The target was a SnoaL-like domain-containing protein from Roseivivax marinus. Its site combined a hydrophobic patch on neighbouring strands with charged residues on a helix end and nearby loops, and the binder was a nanobody. All structures and binding effects described here were computed rather than measured, so however plausible, they remain predictions.

Target sequence: MTEQEKLVRDFIDIVLIRENRAAAEDYFATDAQIVGLEGVAHSSRFEFLRFLSMIQSQFAFVRFEIMQAICDGTWVSLMGQLVVIERGSTRTSDERFQSSVRIEDGRIVEAHFFTDFINFFESMGRLPPRTLDRCLTGERLRFS

Starting nanobody: EVQLVESGGGLVQAGGSLRLSCVASGISYLSEKMAWYRQPPGNERDWVATIVGDQAIYADSVKGRFTVSRDNAKNTLYLQMNSLEPEDTATYYCWDNDRKIWGQGTLVTVSS

A model of the two together, with the target as the first chain:
């Protein structure tokens, strides 16, 4: 295992799974760019940590099982399964989670995260059942 | 001062059972998210199971054999370990997620 892969695995375990957000700032370069979890725009490390705090107040991240890790140059790409429980309920999700992270001088300078938010929110009861299926068959869903 | 104390470890034959306890002192309640980890001799600490409220998720290697439960009135987290295998030999640790504290550990040895 490369030192860069270990850094990303430690970040996931300490910050995401064990929810130690206080340790998280040290993983990022000051001007790091994070994409994929807070809108479509790039987020600063500060904006990412605020988003993470909001999500972790509602959802417990229980397990991230790594299925594939690819390291090339300064990049680490991880694909895995993320198990999440909604706090105070019986609702759970088990989602494919992809991350691609660029590391310079032992710090994350760029990160890209992808997951199936539609299936996640369907599993958590925040979207109606079969939302993706209805969209794939051409239905335009509306709120109101 | 807040402490977690594990107990119930010991020597057991393969196929046997043990029940571990983790008692919290210095606090009035366990965190909603609690976990069990284990450290085999000479190895890193491995995740065993996590409980959030009363919902538990298990590592594949222990699923179906281990059960986590809690008794909030006694500030105690339990790990029931059945069908033990030599590979389950480790020091078992309790983790309180909100307080970010580990217990001191209890040794489980499973003999052939």
């Amino acid at each position: 295992m490369t030192e860069q892969e270990k850094l990303v695995r430690d970040f996931i375990d300490i910050v995401l799974i064990r929810e130690n957000r206080a340790a998280a700032e040290d993983y990022f370069a000051t001007d790091a760019q994070i994409v994929g979890l807070e809108g479509v725009a790039h987020s600063s490390r500060f904006e990412f940590l605020r988003f993470l705090s909001m999500i972790q107040s509602q959802f417990a991240f229980v397990r991230f099982e790594i299925m594939q890790a690819i390291c090339d140059g300064t990049w680490v790409s991880l694909m895995g399964q993320l198990v999440v429980i909604e706090r105070g309920s019986t609702r759970t999700s088990d989602e494919r989670f992809q991350s691609s992270v660029r590391i310079e001088d032992g710090r994350i300078v760029e990160a890209h995260f992808f997951t199936d938010f539609i299936n996640f929110f369907e599993s958590m009861g925040r979207l109606p059942p079969r939302t993706l299926d209805r969209c794939l068959t051409g239905e335009r869903l509306r709120f109101s | 001062e807040v402490q977690l104390v594990e107990s119930g470890g010991g020597l057991v034959q393969a196929g046997g059972s043990l029940r571990l306890s983790c008692v919290a002192s210095g606090i009035s309640y366990l965190s909603e998210k609690m976990a069990w980890y284990r450290q085999p001799p000479g190895n890193e600490r491995d995740w065993v199971a996590t409980i959030v409220g009363d919902q538990a998720i298990y590592a594949d290697s222990v699923k179906g054999r281990f059960t986590v439960s809690r008794d909030n009135a006694k500030n105690t987290l339990y790990l029931q370990m059945n069908s033990l295998e030599p590979e389950d030999t480790a020091t078992y640790y309790c983790w309180d997620n909100d307080r970010k504290i580990w217990g001191q550990g209890t040794l489980v040895t499973v003999s052939s």

Numbering is sequential along each chain, without an antibody scheme. At the start, the nanobody's CDR2 laid Thr50, Val52 and Ile57 over the patch formed by target Ala60, Val62, Val83 and Ile85. In CDR1, Glu32 paired with target Arg87, while Lys33 paired with target Glu19 and hydrogen-bonded to the backbone of Ile17 and Phe61. CDR3 ran along target Arg18, Glu19 and Asn20. Each variant was compared with its parent, the best design up to that point.

The first variant changed Ala59 to Pro in CDR2, and predicted binding was reduced. Neither residue touched the target consistently, and framework Trp102 actually gained a contact with target Arg18. The contacts did not explain the loss, though proline may have strained the local backbone.

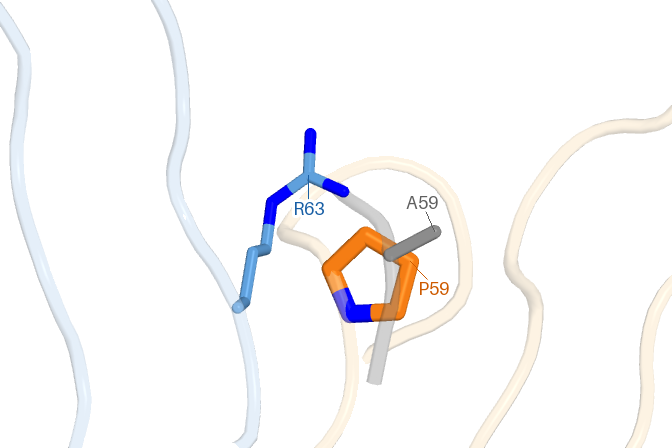
Ala59 to Pro is shown with target Arg63, with the old side chain in gray, the new one in orange and the target in blue. Each close-up shows one of several predicted models, with close polar atoms joined by dashes; the text counts only contacts that most of the models share.

Combining Lys33 to Ser in CDR1 with Asn97 to Tyr and Lys100 to Arg in CDR3 greatly reduced predicted binding. All three original residues had made polar contacts with target Glu19 or its backbone, and the variant could not be placed reliably. Disruption of that network was a likely cause, but no single mutation could be blamed.

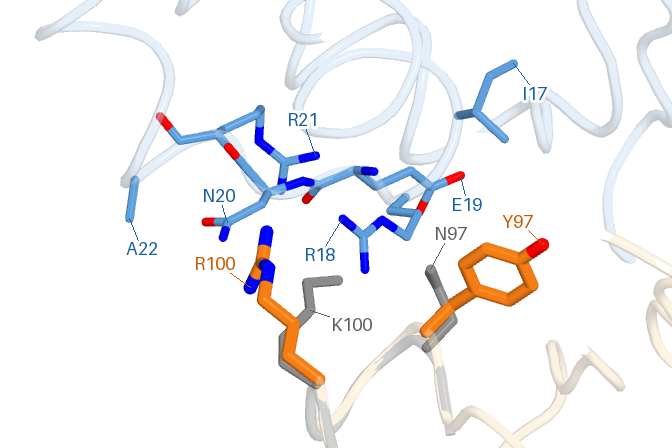
Lys100 to Arg and Asn97 to Tyr are overlaid on the parent's pose beside target Ile17 through Ala22.

With Thr50 to Ile in CDR2, predicted binding was sharply reduced. Threonine had rested against target Val62, whereas isoleucine gave no convincing complex. A more hydrophobic residue might seem suited to a valine, but there may have been too little room for it.

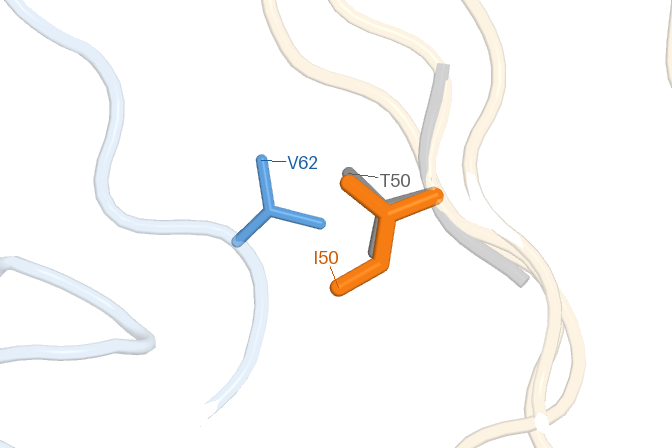
Thr50 to Ile is superposed on the parent's pose next to target Val62.

Changing Gln55 to Ala in CDR2 left predicted binding essentially unchanged. Glutamine had leaned on target Thr90 and alanine touched Ile85 instead, apparently an even trade. The starting design remained the parent.

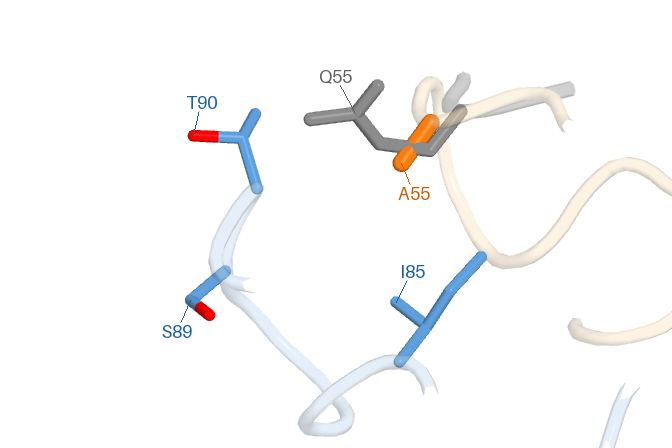
Gln55 to Ala appears with target Ile85, Ser89 and Thr90.

Pairing Gln55 to His with Asn97 to Gly improved predicted binding. Histidine lay against target Ile85 and hydrogen-bonded to the Thr90 backbone, a sensible role for a polar ring at the edge of a hydrophobic patch. Glycine gave up the hydrogen bond to target Glu19. Nearby, binder Asp98 gained a salt bridge to target Arg87, and binder Lys100 settled against target Glu19 while losing its Arg18 backbone bond and Asn20 contact. Either mutation could have driven the gain, and both were carried forward.

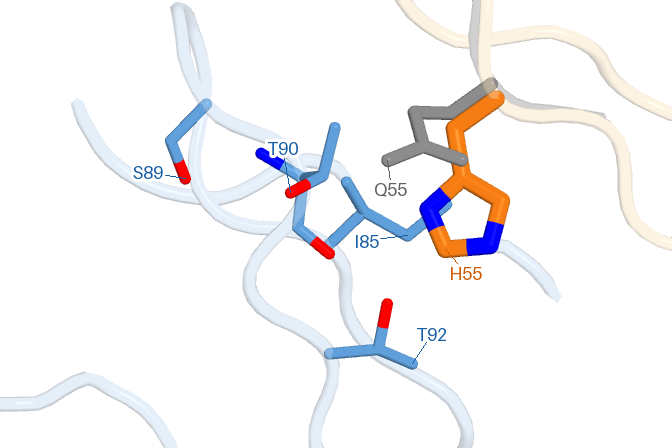
Gln55 to His is drawn among target Ile85, Ser89, Thr90 and Thr92.

Ile57 to Phe, in CDR2, improved predicted binding as well. In the parent, isoleucine touched target Val62 and Ile85; phenylalanine kept those and also reached Val83 and Thr92. The broad ring probably covered the strand surface more completely, and this variant became the parent.

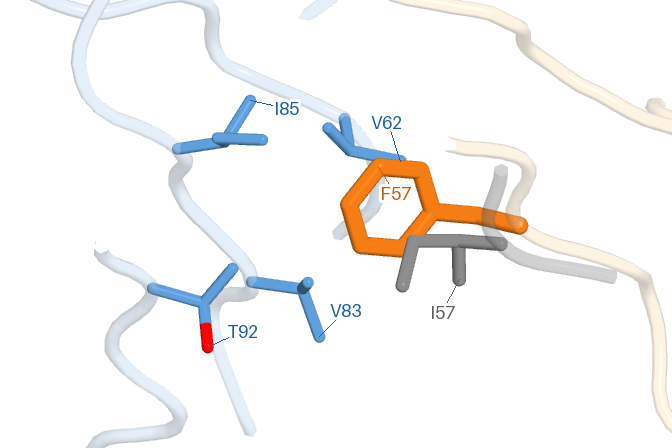
Ile57 to Phe is shown against target Val62, Val83, Ile85 and Thr92.

After Glu32 to Ala in CDR1, predicted binding was greatly reduced. Glutamate had lain along target Arg87, forming a salt bridge with it and a hydrogen bond to the Gly88 backbone. Alanine could supply neither polar interaction, which may be why no dependable binding mode emerged.

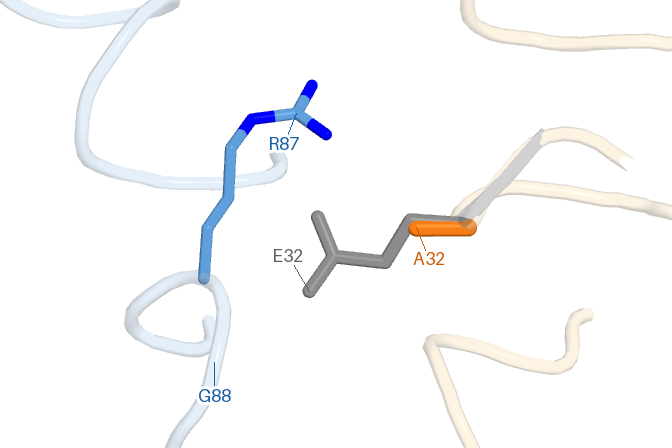
Glu32 to Ala is laid onto the parent's pose by target Arg87 and Gly88.

The CDR3 mutation Trp95 to Tyr reduced predicted binding severely. The indole had pressed against target Arg18, but the variant's position on the target was uncertain. Tyrosine often sits well against arginine, so the loss had no clear explanation; perhaps the rigid ring held its hydroxyl in an awkward spot.

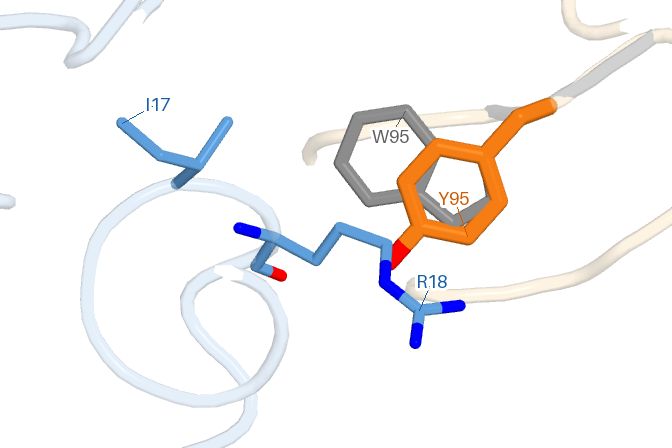
Trp95 to Tyr is overlaid on the parent's pose near target Ile17 and Arg18.

A variant carrying Thr50 to Gln and Asp98 to Thr showed much reduced predicted binding and no trustworthy docking arrangement. It put a longer side chain where threonine had met target Val62 and removed the charge that paired with target Arg87. Crowding, the missing charge or both could have been responsible.

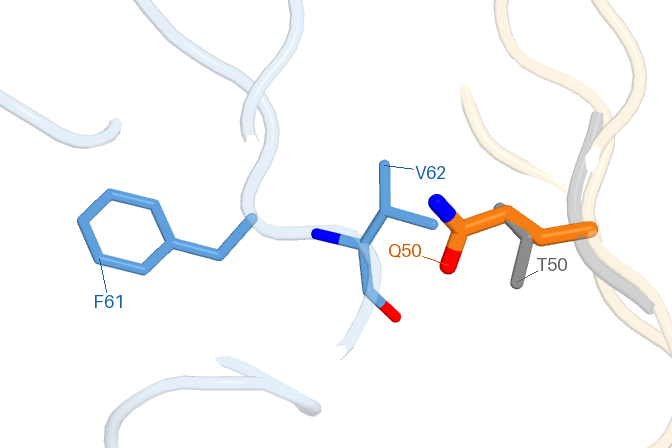
Thr50 to Gln is superposed on the parent's pose with target Phe61 and Val62.

When Glu32 to Asp, Phe57 to Trp and Asp98 to Glu were made together, predicted binding was greatly reduced. The shorter Asp32 lost hold of target Arg87 and Gly88, and tryptophan stayed on the hydrophobic patch but no longer reached target Thr92. Glu98, like the aspartate before it, paired with target Arg87 while close to the negatively charged Glu19. Each change was chemically conservative, and their costs could not be separated.

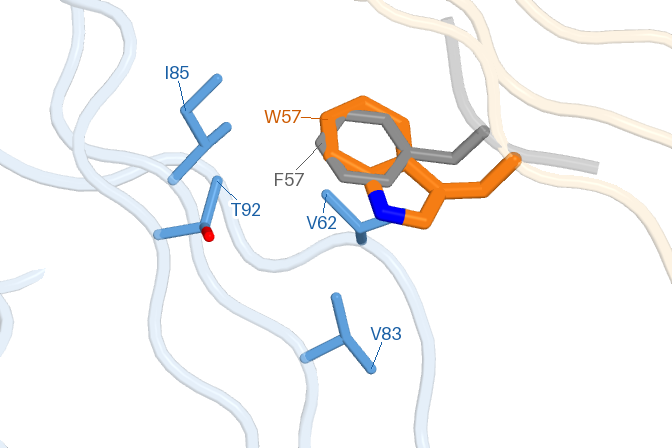
Phe57 to Trp appears alongside target Val62, Val83, Ile85 and Thr92.

Thr50 to Tyr with Asp98 to Glu also reduced predicted binding by a large margin. The parent's residues had contacted target Val62 and Arg87 respectively, but the new complex was too uncertain to interpret. Since glutamate preserved the charge, crowding at position 50 was again a reasonable suspicion, though not one this variant isolated.

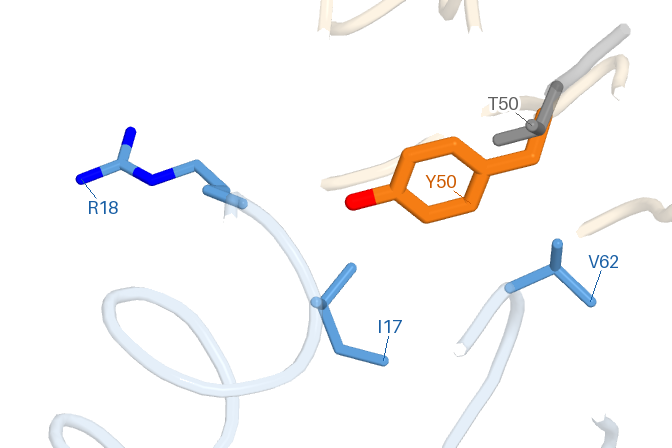
Thr50 to Tyr is drawn with target Ile17, Arg18 and Val62.

Within CDR2, the combination of Gly53 to Ser, His55 to Asn and Phe57 to Val reduced predicted binding. Position 53 still made no lasting contact, while Asn55 kept target Ile85 and added a hydrogen bond to Thr92. Valine touched target Val62 and Val83 but fell short of Ile85 and Thr92, so poorer coverage may have outweighed the new bond.

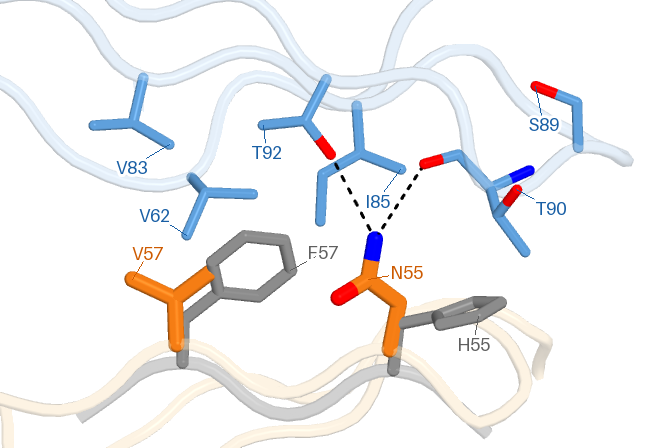
Phe57 to Val and His55 to Asn are shown with target Val62, Val83, Ile85, Ser89, Thr90 and Thr92.

For Glu32 to Phe, predicted binding was greatly reduced, and the nanobody found no well-defined placement. A ring could in principle stack on target Arg87, but it could not reproduce glutamate's salt bridge or backbone hydrogen bond. Together with the alanine result, this suggested that the acidic group mattered.

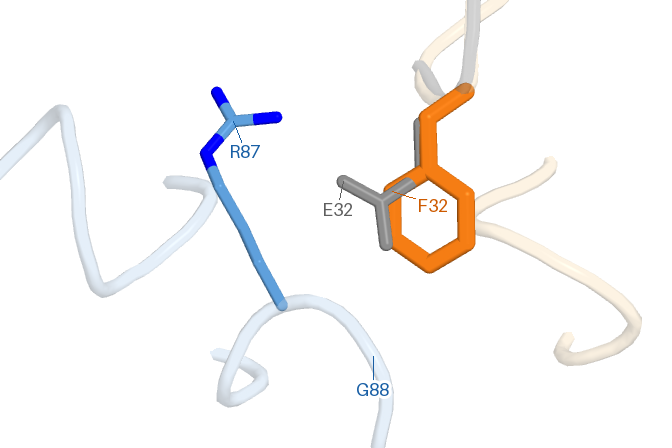
Glu32 to Phe is overlaid on the parent's pose beside target Arg87 and Gly88.

Making Glu32 to Asp, Trp95 to Phe and Lys100 to His together improved predicted binding. Asp32 kept the salt bridge to target Arg87 this time, though not the packing against it or the Gly88 bond, and Phe95 took over the contact with target Arg18. Where lysine had simply rested on target Arg18 and Glu19, histidine hydrogen-bonded to their backbone and lay against Glu19 and Asn20. That closer fit may have helped, but the credit belonged to the set, and all three entered the parent.

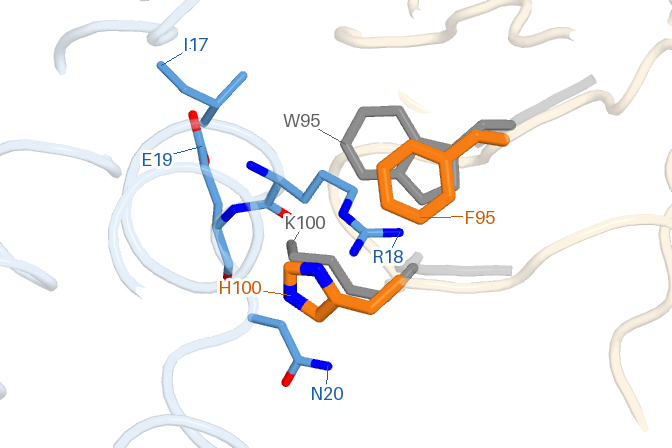
Lys100 to His and Trp95 to Phe appear with target Ile17, Arg18, Glu19 and Asn20.

With Val52 to Ile, His55 to Leu and Gly97 to Arg, predicted binding was sharply reduced. Valine had fitted against target Ala60 and Ile85, histidine had met Ile85 and Thr90, and glycine had only grazed Arg18 and Glu19. Added bulk or lost loop flexibility might have spoiled the fit, but without a reliable complex the cause stayed open.

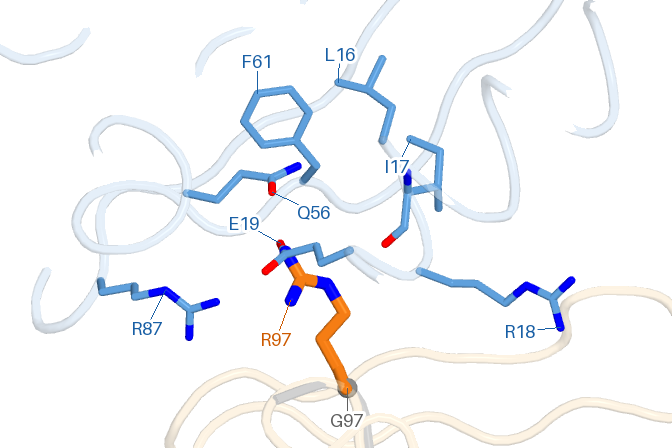
Gly97 to Arg is laid onto the parent's pose among target residues including Ile17, Arg18, Glu19, Phe61 and Arg87.

Phe95 to Gln left predicted binding about unchanged. The ring had lain against target Arg18, which glutamine only brushed, suggesting that aromatic packing here was dispensable in this parent. Phe95 was retained.

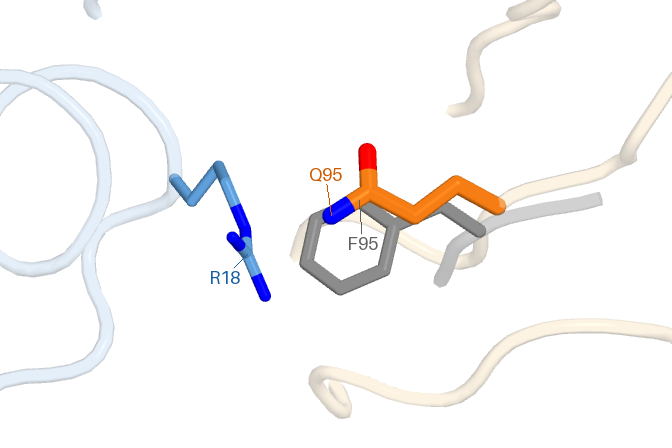
Phe95 to Gln is shown next to target Arg18.

The best design therefore carried Glu32 to Asp, Gln55 to His, Ile57 to Phe, Trp95 to Phe, Asn97 to Gly and Lys100 to His. Its predicted binding was greatly improved over the start, and its interface was modelled with confidence.

Final nanobody: EVQLVESGGGLVQAGGSLRLSCVASGISYLSDKMAWYRQPPGNERDWVATIVGDHAFYADSVKGRFTVSRDNAKNTLYLQMNSLEPEDTATYYCFDGDRHIWGQGTLVTVSS

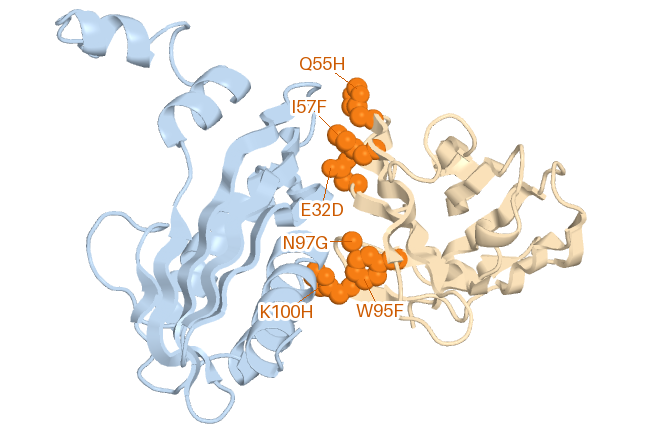
The final complex has the target in pale blue and the nanobody in pale orange, with side chains that differ from the start as orange spheres.

Overall, the predictions favored a binder that covered the target's hydrophobic strands and met the surrounding charges and backbone with polar groups. Binder Phe57 gave the only gain traced to a single mutation, spanning target Val62, Val83, Ile85 and Thr92, with compact Thr50 and Val52 beside it and His55 at the rim. Acidic residues at binder positions 32 and 98 paired with target Arg87, while binder Lys33 and His100 engaged the target's Ile17 to Asn20 stretch, with Gly97 in the CDR3 loop. Binder Phe95 joined framework Tyr37 and Trp102 around target Arg18. The framework also set Trp47 against target Arg63 and Glu44 against target Lys6, although none of these framework positions was varied.

The predictions argued against enlarging Thr50, removing the acid at 32, or placing proline at 59 or tyrosine at 95, even though position 95 accepted glutamine. Valine or tryptophan at 57, serine at 33 and bulky residues at 97 also appeared in poorer designs, but only alongside other mutations, so the case against them was less certain.